# Tuning a minibinder against a Flavobacteriaceae DUF3368 protein

The starting design was an 81-residue minibinder set against an acidic face of a DUF3368 domain-containing protein from Flavobacteriaceae. All structures and binding changes described here are computational predictions, not experimental observations.

Target: MLSLEENKHICLDSCSIINLINGGYLEEVLLIPNYVFVIGPSVYDEVSKILSQKEIVDHFISMGKLHEFSDDIDIEMMDSLFSQYNLGDGETESVTMSIENNFEICVDDKSARRMAEENIGAEKTMGSLRLLKFTVEKSLIECFEAFRAYELMINEGGFLPKGIPRNYFCKAS

Starting binder: MEPFEFFFEFRFRNKDSRRARRFLIKLEEIIEEYQNGDGPDHSSVMRKLKWLLRQFKAFMRQNGEDEEDYDLEEVIFAYLK

Predicted complex (target, then binder):
Amino acid sequence: MLSLEENKHICLDSCSIINLINGGYLEEVLLIPNYVFVIGPSVYDEVSKILSQKEIVDHFISMGKLHEFSDDIDIEMMDSLFSQYNLGDGETESVTMSIENNFEICVDDKSARRMAEENIGAEKTMGSLRLLKFTVEKSLIECFEAFRAYELMINEGGFLPKGIPRNYFCKAS
Amino acid sequence: MEPFEFFFEFRFRNKDSRRARRFLIKLEEIIEEYQNGDGPDHSSVMRKLKWLLRQFKAFMRQNGEDEEDYDLEEVIFAYLK
């Protein structure tokens, strides 16, 4: 029997995957059904600067729960976006990959979110908090666990909206 | 090693890899633009080469081939100095 569902690809930028690691529920996020989670080579390099982050990322790649993108990424498009927005390599690469492959993107930095929304649209752009809420909606974690993850992310210096109430994660979208 | 000799050896070693061929074509284009003085400034060229090498390293990792990335990077950047 043929499946009628297609997997959606979500590209995680450096800030978002680091936030999810710090929140303690990256594995549960990666288990959201019908999503394939992707990072680009520049994001891989950035997380590899800290051994504990590299070990976590390498582990999930080896298990097939996270994928490192290994095909061509348009260097000229990356250069054009870098010239226009002057953001980091990971953000520039992630948006380029998303444009070329119709990926959705998870970004937390305000400037990176603006770049993504301007180039692939707000409907394909999300933050790590919305991804955590979706994880709750799929019954992979409890809403209080998502709120605790949010608190840990903030405590670790994540660029996230402050003042998100506990019930944000408990209400249906 | 001269740039020609490097690219010839790389092509021979990787003749059966379509991805390696595409990498080499793009690498040659970027280096040619820099050497001819018609291309972008030095910092832009270095940035593009850095991005390109990261992409090929990701391909090597997916195929379990990690030891050559340091040597490849050193050789390429030596040609740009």

The binder's helix 3 made most of the contacts. Its W51 lay against target I75, M78 and F82 and hydrogen-bonded to target D89, while binder R47, K48, K50, R54 and R61 paired with surrounding carboxylates. From helix 2, binder R19 and R22 reached the target loop carrying D71 and D72. Every substitution below is in the binder.

## Trial 1

R19Y + R47P + W51H + F59Q weakened predicted binding relative to the start. Position 19 lost its salt bridge to target D72, and position 47 its bridge to target D79. The smaller H51 reached target E93 but gave up tryptophan's contacts with target D79, F82 and D89. Proline may also have strained helix 3. Q59 gained a hydrogen bond to the backbone of target S70, but the set was dropped.

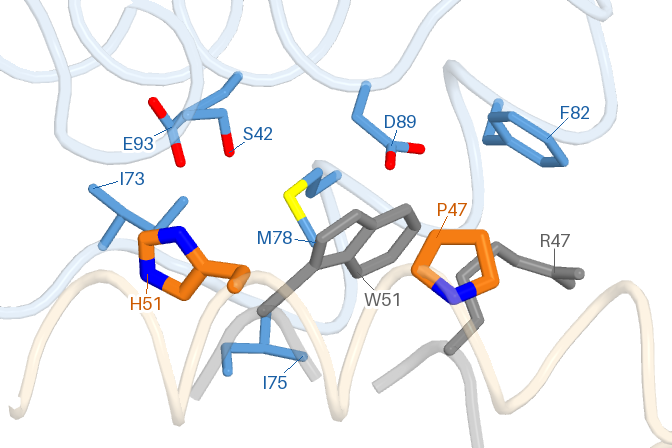
W51H and R47P near target I75, M78, F82 and E93, with old side chains gray, new ones orange and target residues blue. Each close-up shows one of several predicted models, with close polar atoms joined by dashes; the discussion ignores those that don't recur across predictions.

## Trial 2

R22D + K26A + Q55V + F59V gave a predicted loss. D22 put a negative charge where arginine had paired with target D71 and D72. V55 still touched target I73, but valine's side chain cannot make glutamine's hydrogen bond to that backbone. Positions 26 and 59 had little target contact either way.

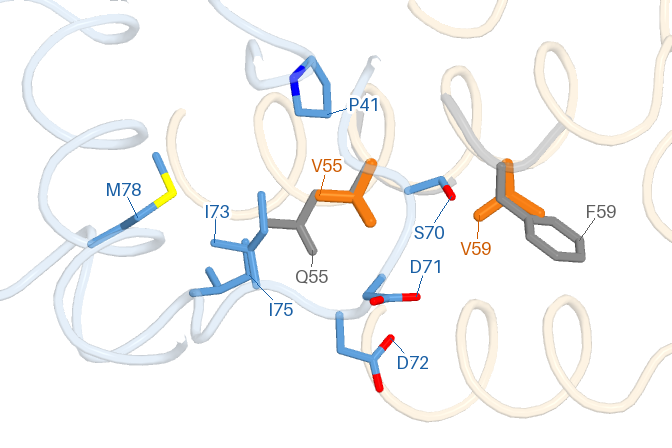
Q55V and F59V with target S70, D71, D72 and I73.

## Trial 3

With R22K + S44T + A58Y + F59Q, predicted binding stayed about the same. Y58 hydrogen-bonded to target E68 and the I39 backbone, and Q59 to target D71 and D72. Meanwhile, K22 kept only the bridge to target D72, T44 lost the hydrogen bond to target D79, and binder R19 let go of D72. These changes may have cancelled, and the start remained the best design so far.

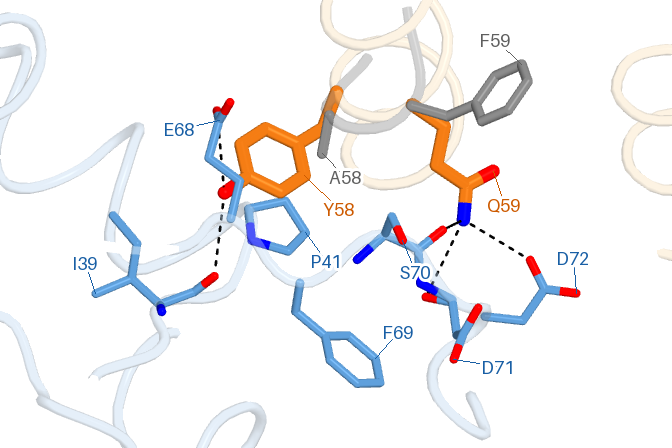
A58Y and F59Q with target I39, E68, D71 and D72.

## Trial 4

G37A + S44R + R54T + K57R produced a predicted gain and became the best design so far. R44 replaced serine's hydrogen bond to target D79 with a salt bridge, taking over from binder R47. T54 surrendered arginine's bridges to target D45 and D89 and nestled against target P41 and S42, while R57 picked up D45, which lysine had not held. Loop residue A37 made no lasting contact. The rearranged charges plausibly suited the acidic surface better, though no substitution was tested alone.

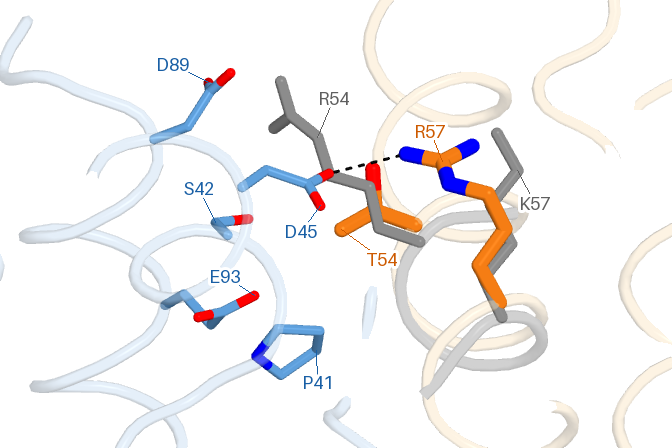
R54T and K57R with target P41, S42, D45 and D89.

## Trial 5

Predicted binding was stronger again with R18P + L80A, and both were carried forward. Neither position, one in helix 2 and one in a loop, held the target before or after. Binder R61 gained a salt bridge to target D45, but the contacts do not explain how these substitutions might have helped.

This design was now the best so far. In it, binder R19 bridged target D71 and D72 and hydrogen-bonded to the S70 backbone, while binder K26 touched target I75 and E76.

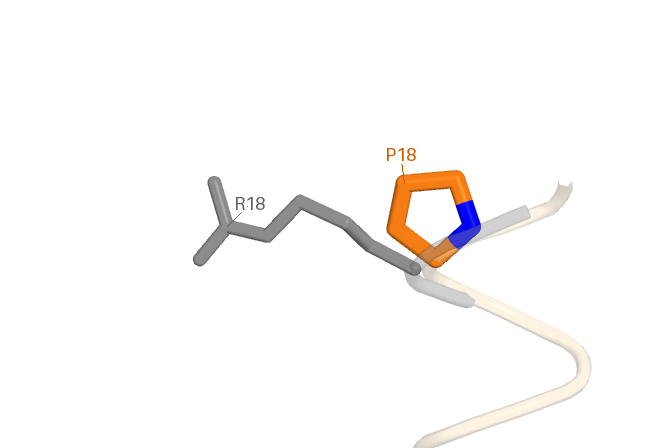
R18P, with no target residue close enough to be drawn.

## Trial 6

L52A + A58G was expected to reduce affinity. Alanine 58 had fitted against target P41, E68 and S70, whereas glycine only grazed P41 and E68. Position 52 stayed marginal to target I75. Trimming both side chains may have loosened the packing and helix 3 itself, since glycine favors helices less than alanine does.

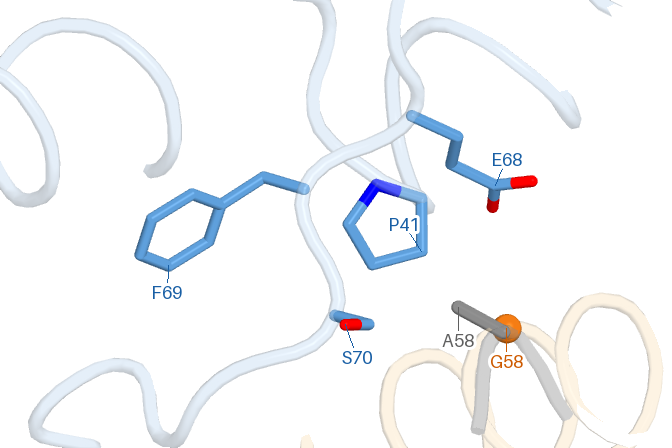
A58G with target P41, E68 and S70.

## Trial 7

R22K + I30V + K48L + F59Y brought a large predicted loss. Lysine 48 had laid its chain along target I75 and paired its charge with target E76. Leucine did neither, resting on target D79 and F82 instead. K22 lost the bridge to target D71, while positions 30 and 59 remained peripheral. R22K had also appeared in the neutral trial 3, which casts some suspicion on K48L.

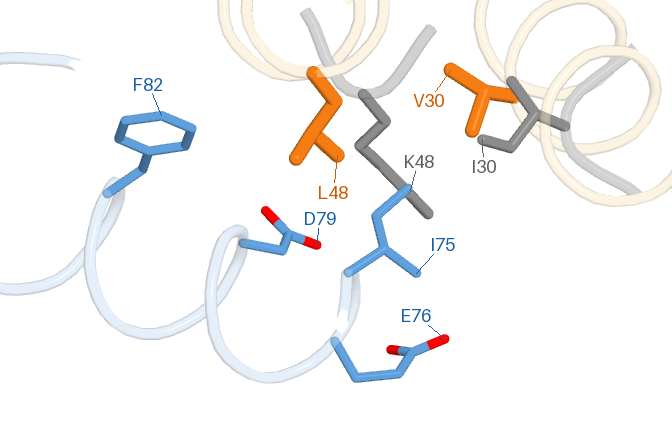
K48L and I30V with target I75, E76, D79 and F82.

## Trial 8

Predicted binding was far weaker for R19N + R44Y + K50H + R61V. The replaced side chains had formed salt bridges across the site: R19 to target D71 and D72, R44 to D79, K50 to D89, and R61 to D45 and E68. All were lost, although N19 hydrogen-bonded to target D71. Stripping so much positive charge from opposite an acidic surface is the likely cause.

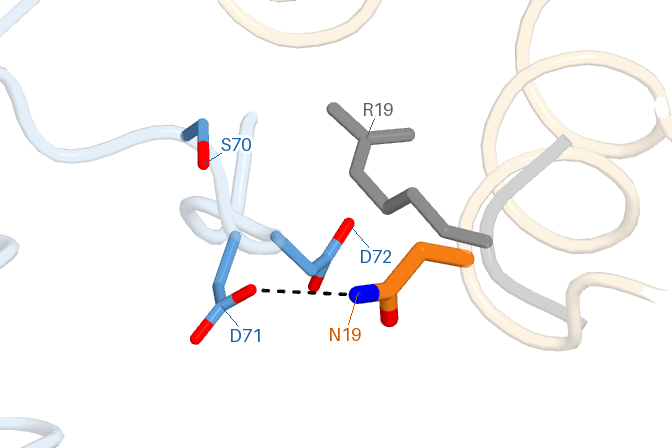
R19N with target S70, D71 and D72.

## Trial 9

R19F + R22S + R44Q + F59Q led to a predicted loss. F19 and S22 scarcely reached the acidic target loop that both arginines had gripped, and Q59 only brushed target S70. Q44 kept a hydrogen bond to target D79, probably a poorer match for a carboxylate than arginine's charge.

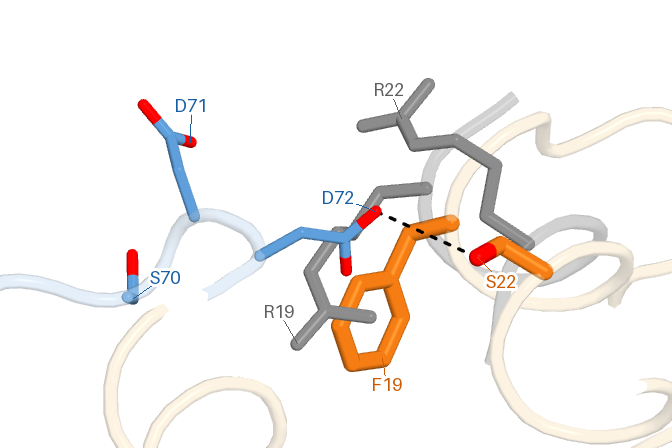
R19F and R22S with target S70, D71 and D72.

## Trial 10

R19S + R44Q + K48R + Q55L was expected to reduce affinity sharply. S19 left the target loop, binder R22 lost its bridges there too, and Q44 again exchanged a salt bridge to target D79 for a hydrogen bond. R48 preserved lysine's contacts. L55 spread over target P41, I73 and I75 but lacked the hydrogen bond to the I73 backbone, so added hydrophobic contact apparently did not offset the polar losses.

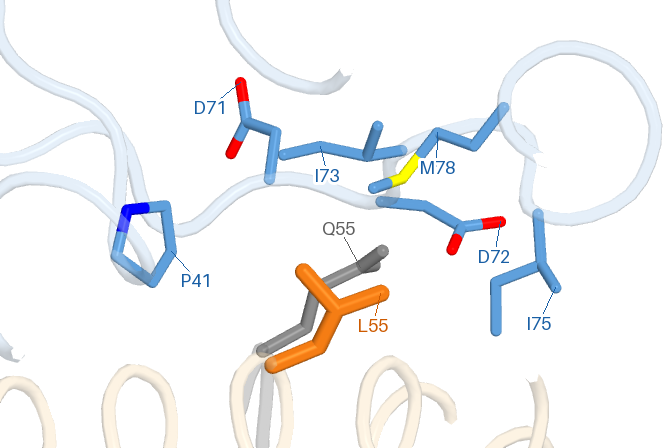
Q55L with target P41, I73 and I75.

## Trial 11

I30L + K48R also weakened predicted binding. R48 bridged both target E76 and D79 but no longer packed against D79, and L30 lost isoleucine's faint contact with target I75. Binder R22 and K26 shed contacts as well, perhaps because helix 2 shifted. An extra salt bridge did not guarantee a better design.

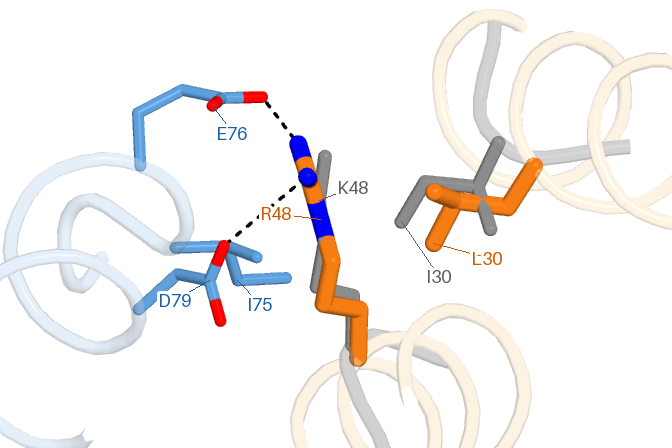
K48R and I30L with target I75, E76 and D79.

## Trial 12

A large predicted loss followed Q55D + F59L + R61H + Q62E. The shorter D55 lost the hydrogen bond to the target I73 backbone and sat near target D71. H61 gave up arginine's bridges to target D45 and E68 and its packing on target Y44. E62 kept glutamine's contacts with target S70, while L59 made none. Adding acids while removing an arginine probably worked against the target's negative charge.

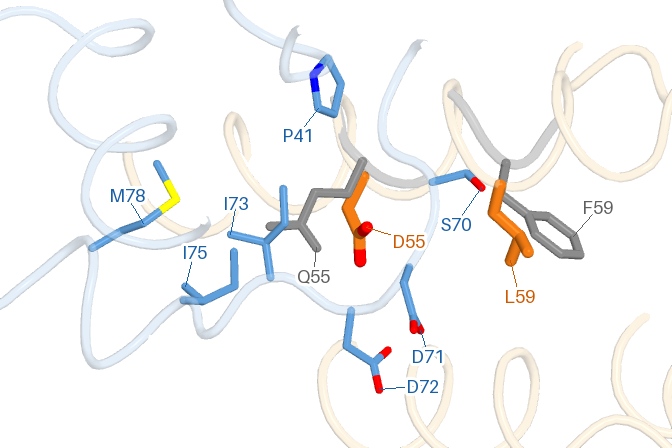
Q55D and F59L with target S70, D71 and I73.

## Trial 13

Predicted binding fell with R19K + Q55H. K19 retained only the bridge to target D71. H55 touched target P41, F69 and I73 and hydrogen-bonded to target E93, but lost the bond to the I73 backbone. As with valine, leucine and aspartate here, the missing bond may have contributed.

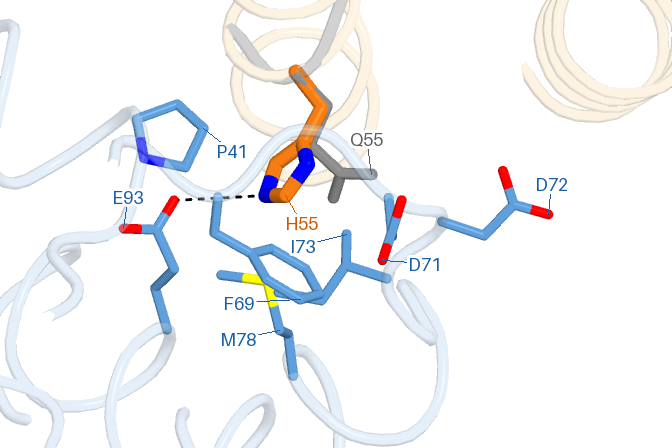
Q55H with target P41, F69, I73 and E93.

## Trial 14

R21Q + I76L left predicted binding essentially unchanged and was not kept. Neither binder position, in helices 2 and 4 respectively, had lasting contact with the target before or after.

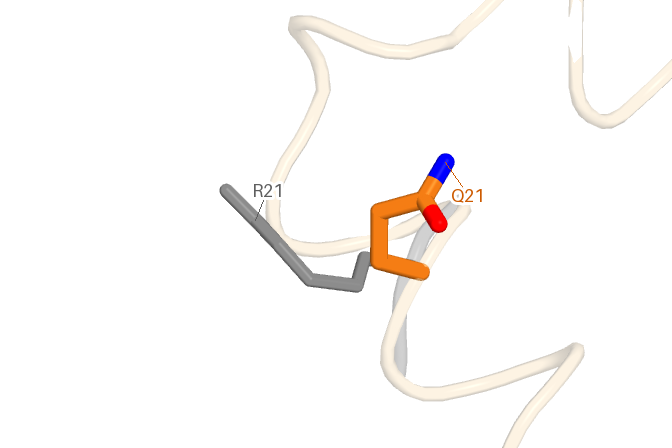
R21Q, with no target residue near enough to be shown.

## Trial 15

R44N + K48Y made predicted binding much weaker. The short N44 no longer held target D79. Y48 hydrogen-bonded to that aspartate but abandoned target I75 and E76. The result suggests that this acidic target helix prefers long, positive side chains, although the two substitutions cannot be separated.

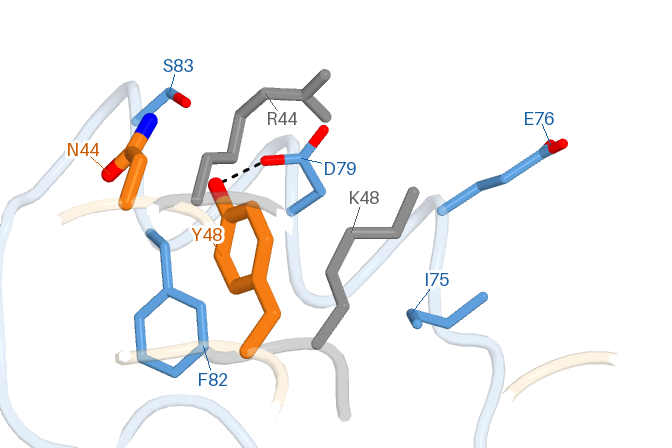
K48Y and R44N with target I75, E76, D79 and F82.

## Trial 16

R19K + T54S + R61M + Q62L gave a large predicted loss. M61 still lay against target Y44 but could not pair with target D45 or E68, suggesting that packing alone was insufficient there. L62 lost the hydrogen bond to target S70, and K19 again held only target D71. S54 traded packing on target S42 for a hydrogen bond to D45.

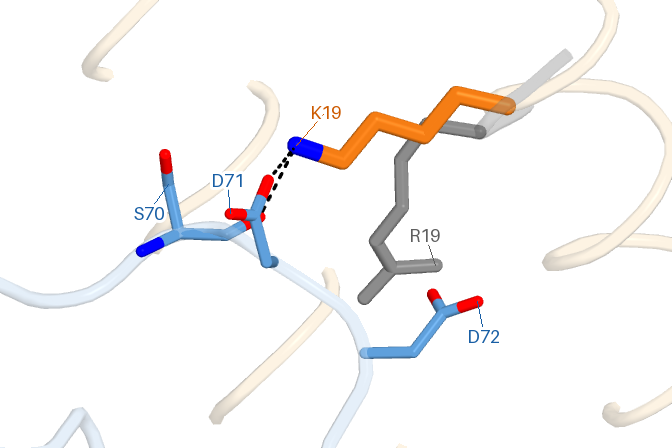
R19K with target S70, D71 and D72.

## Trial 17

R19Q + R47L made no clear difference to predicted binding and was not adopted. Q19 lost the bridges to target D71 and D72 but kept the hydrogen bond to the S70 backbone. L47 packed on target F82 as arginine had. Binder K26 picked up target D72, and binder R44 gained contact with F82. R19's charge therefore looked dispensable here, so earlier losses cannot simply be blamed on removing it.

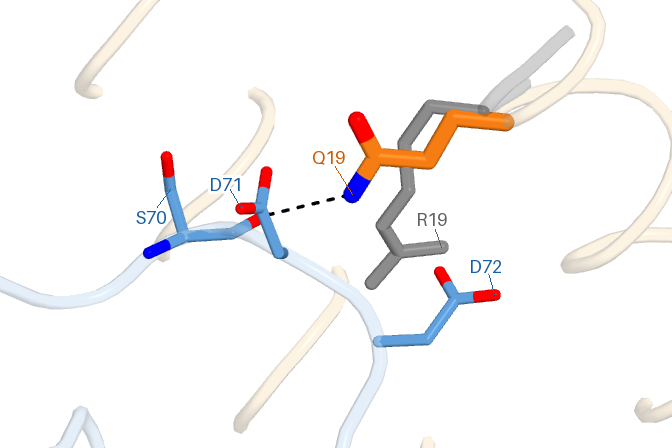
R19Q with target S70, D71 and D72.

## What this target wants

The overall best design came from trial 5. It carried R18P + G37A + S44R + R54T + K57R + L80A, with a confidently modelled interface and stronger predicted binding than the start.

Final binder: MEPFEFFFEFRFRNKDSPRARRFLIKLEEIIEEYQNADGPDHSRVMRKLKWLLTQFRAFMRQNGEDEEDYDLEEVIFAYAK

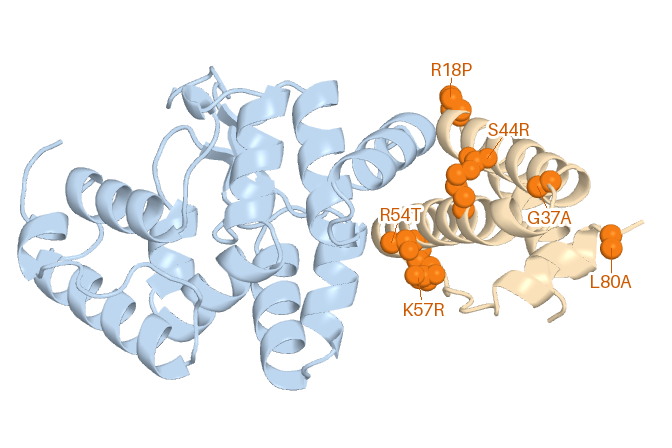
The final complex, with the target pale blue, the binder pale orange and side chains that differ from the start shown as orange spheres.

The predictions favor a helix that sets a large aromatic, binder W51, against target I75, M78 and F82 and surrounds it with long, positive side chains. Binder R44 pairs with target D79, K48 with E76, K50 with D89, R57 with D45, and R61 with D45 and E68. Every set that changed K48, R61 or the introduced R44 did worse, though none was changed alone.

Between these charges, the favored design uses binder Q55 to hydrogen-bond to the target I73 backbone, Q62 to engage target S70, and compact T54 and A58 to fit beside target P41. Binder R22 and R19 cover the target's D71 and D72 loop, although glutamine at 19 together with leucine at 47 was tolerated.

The predictions argue against adding acids opposite this face, exchanging several salt bridges for neutral contacts, and putting proline or glycine into helix 3. Because the substitutions came in sets, these patterns are better supported than the effect of any single residue.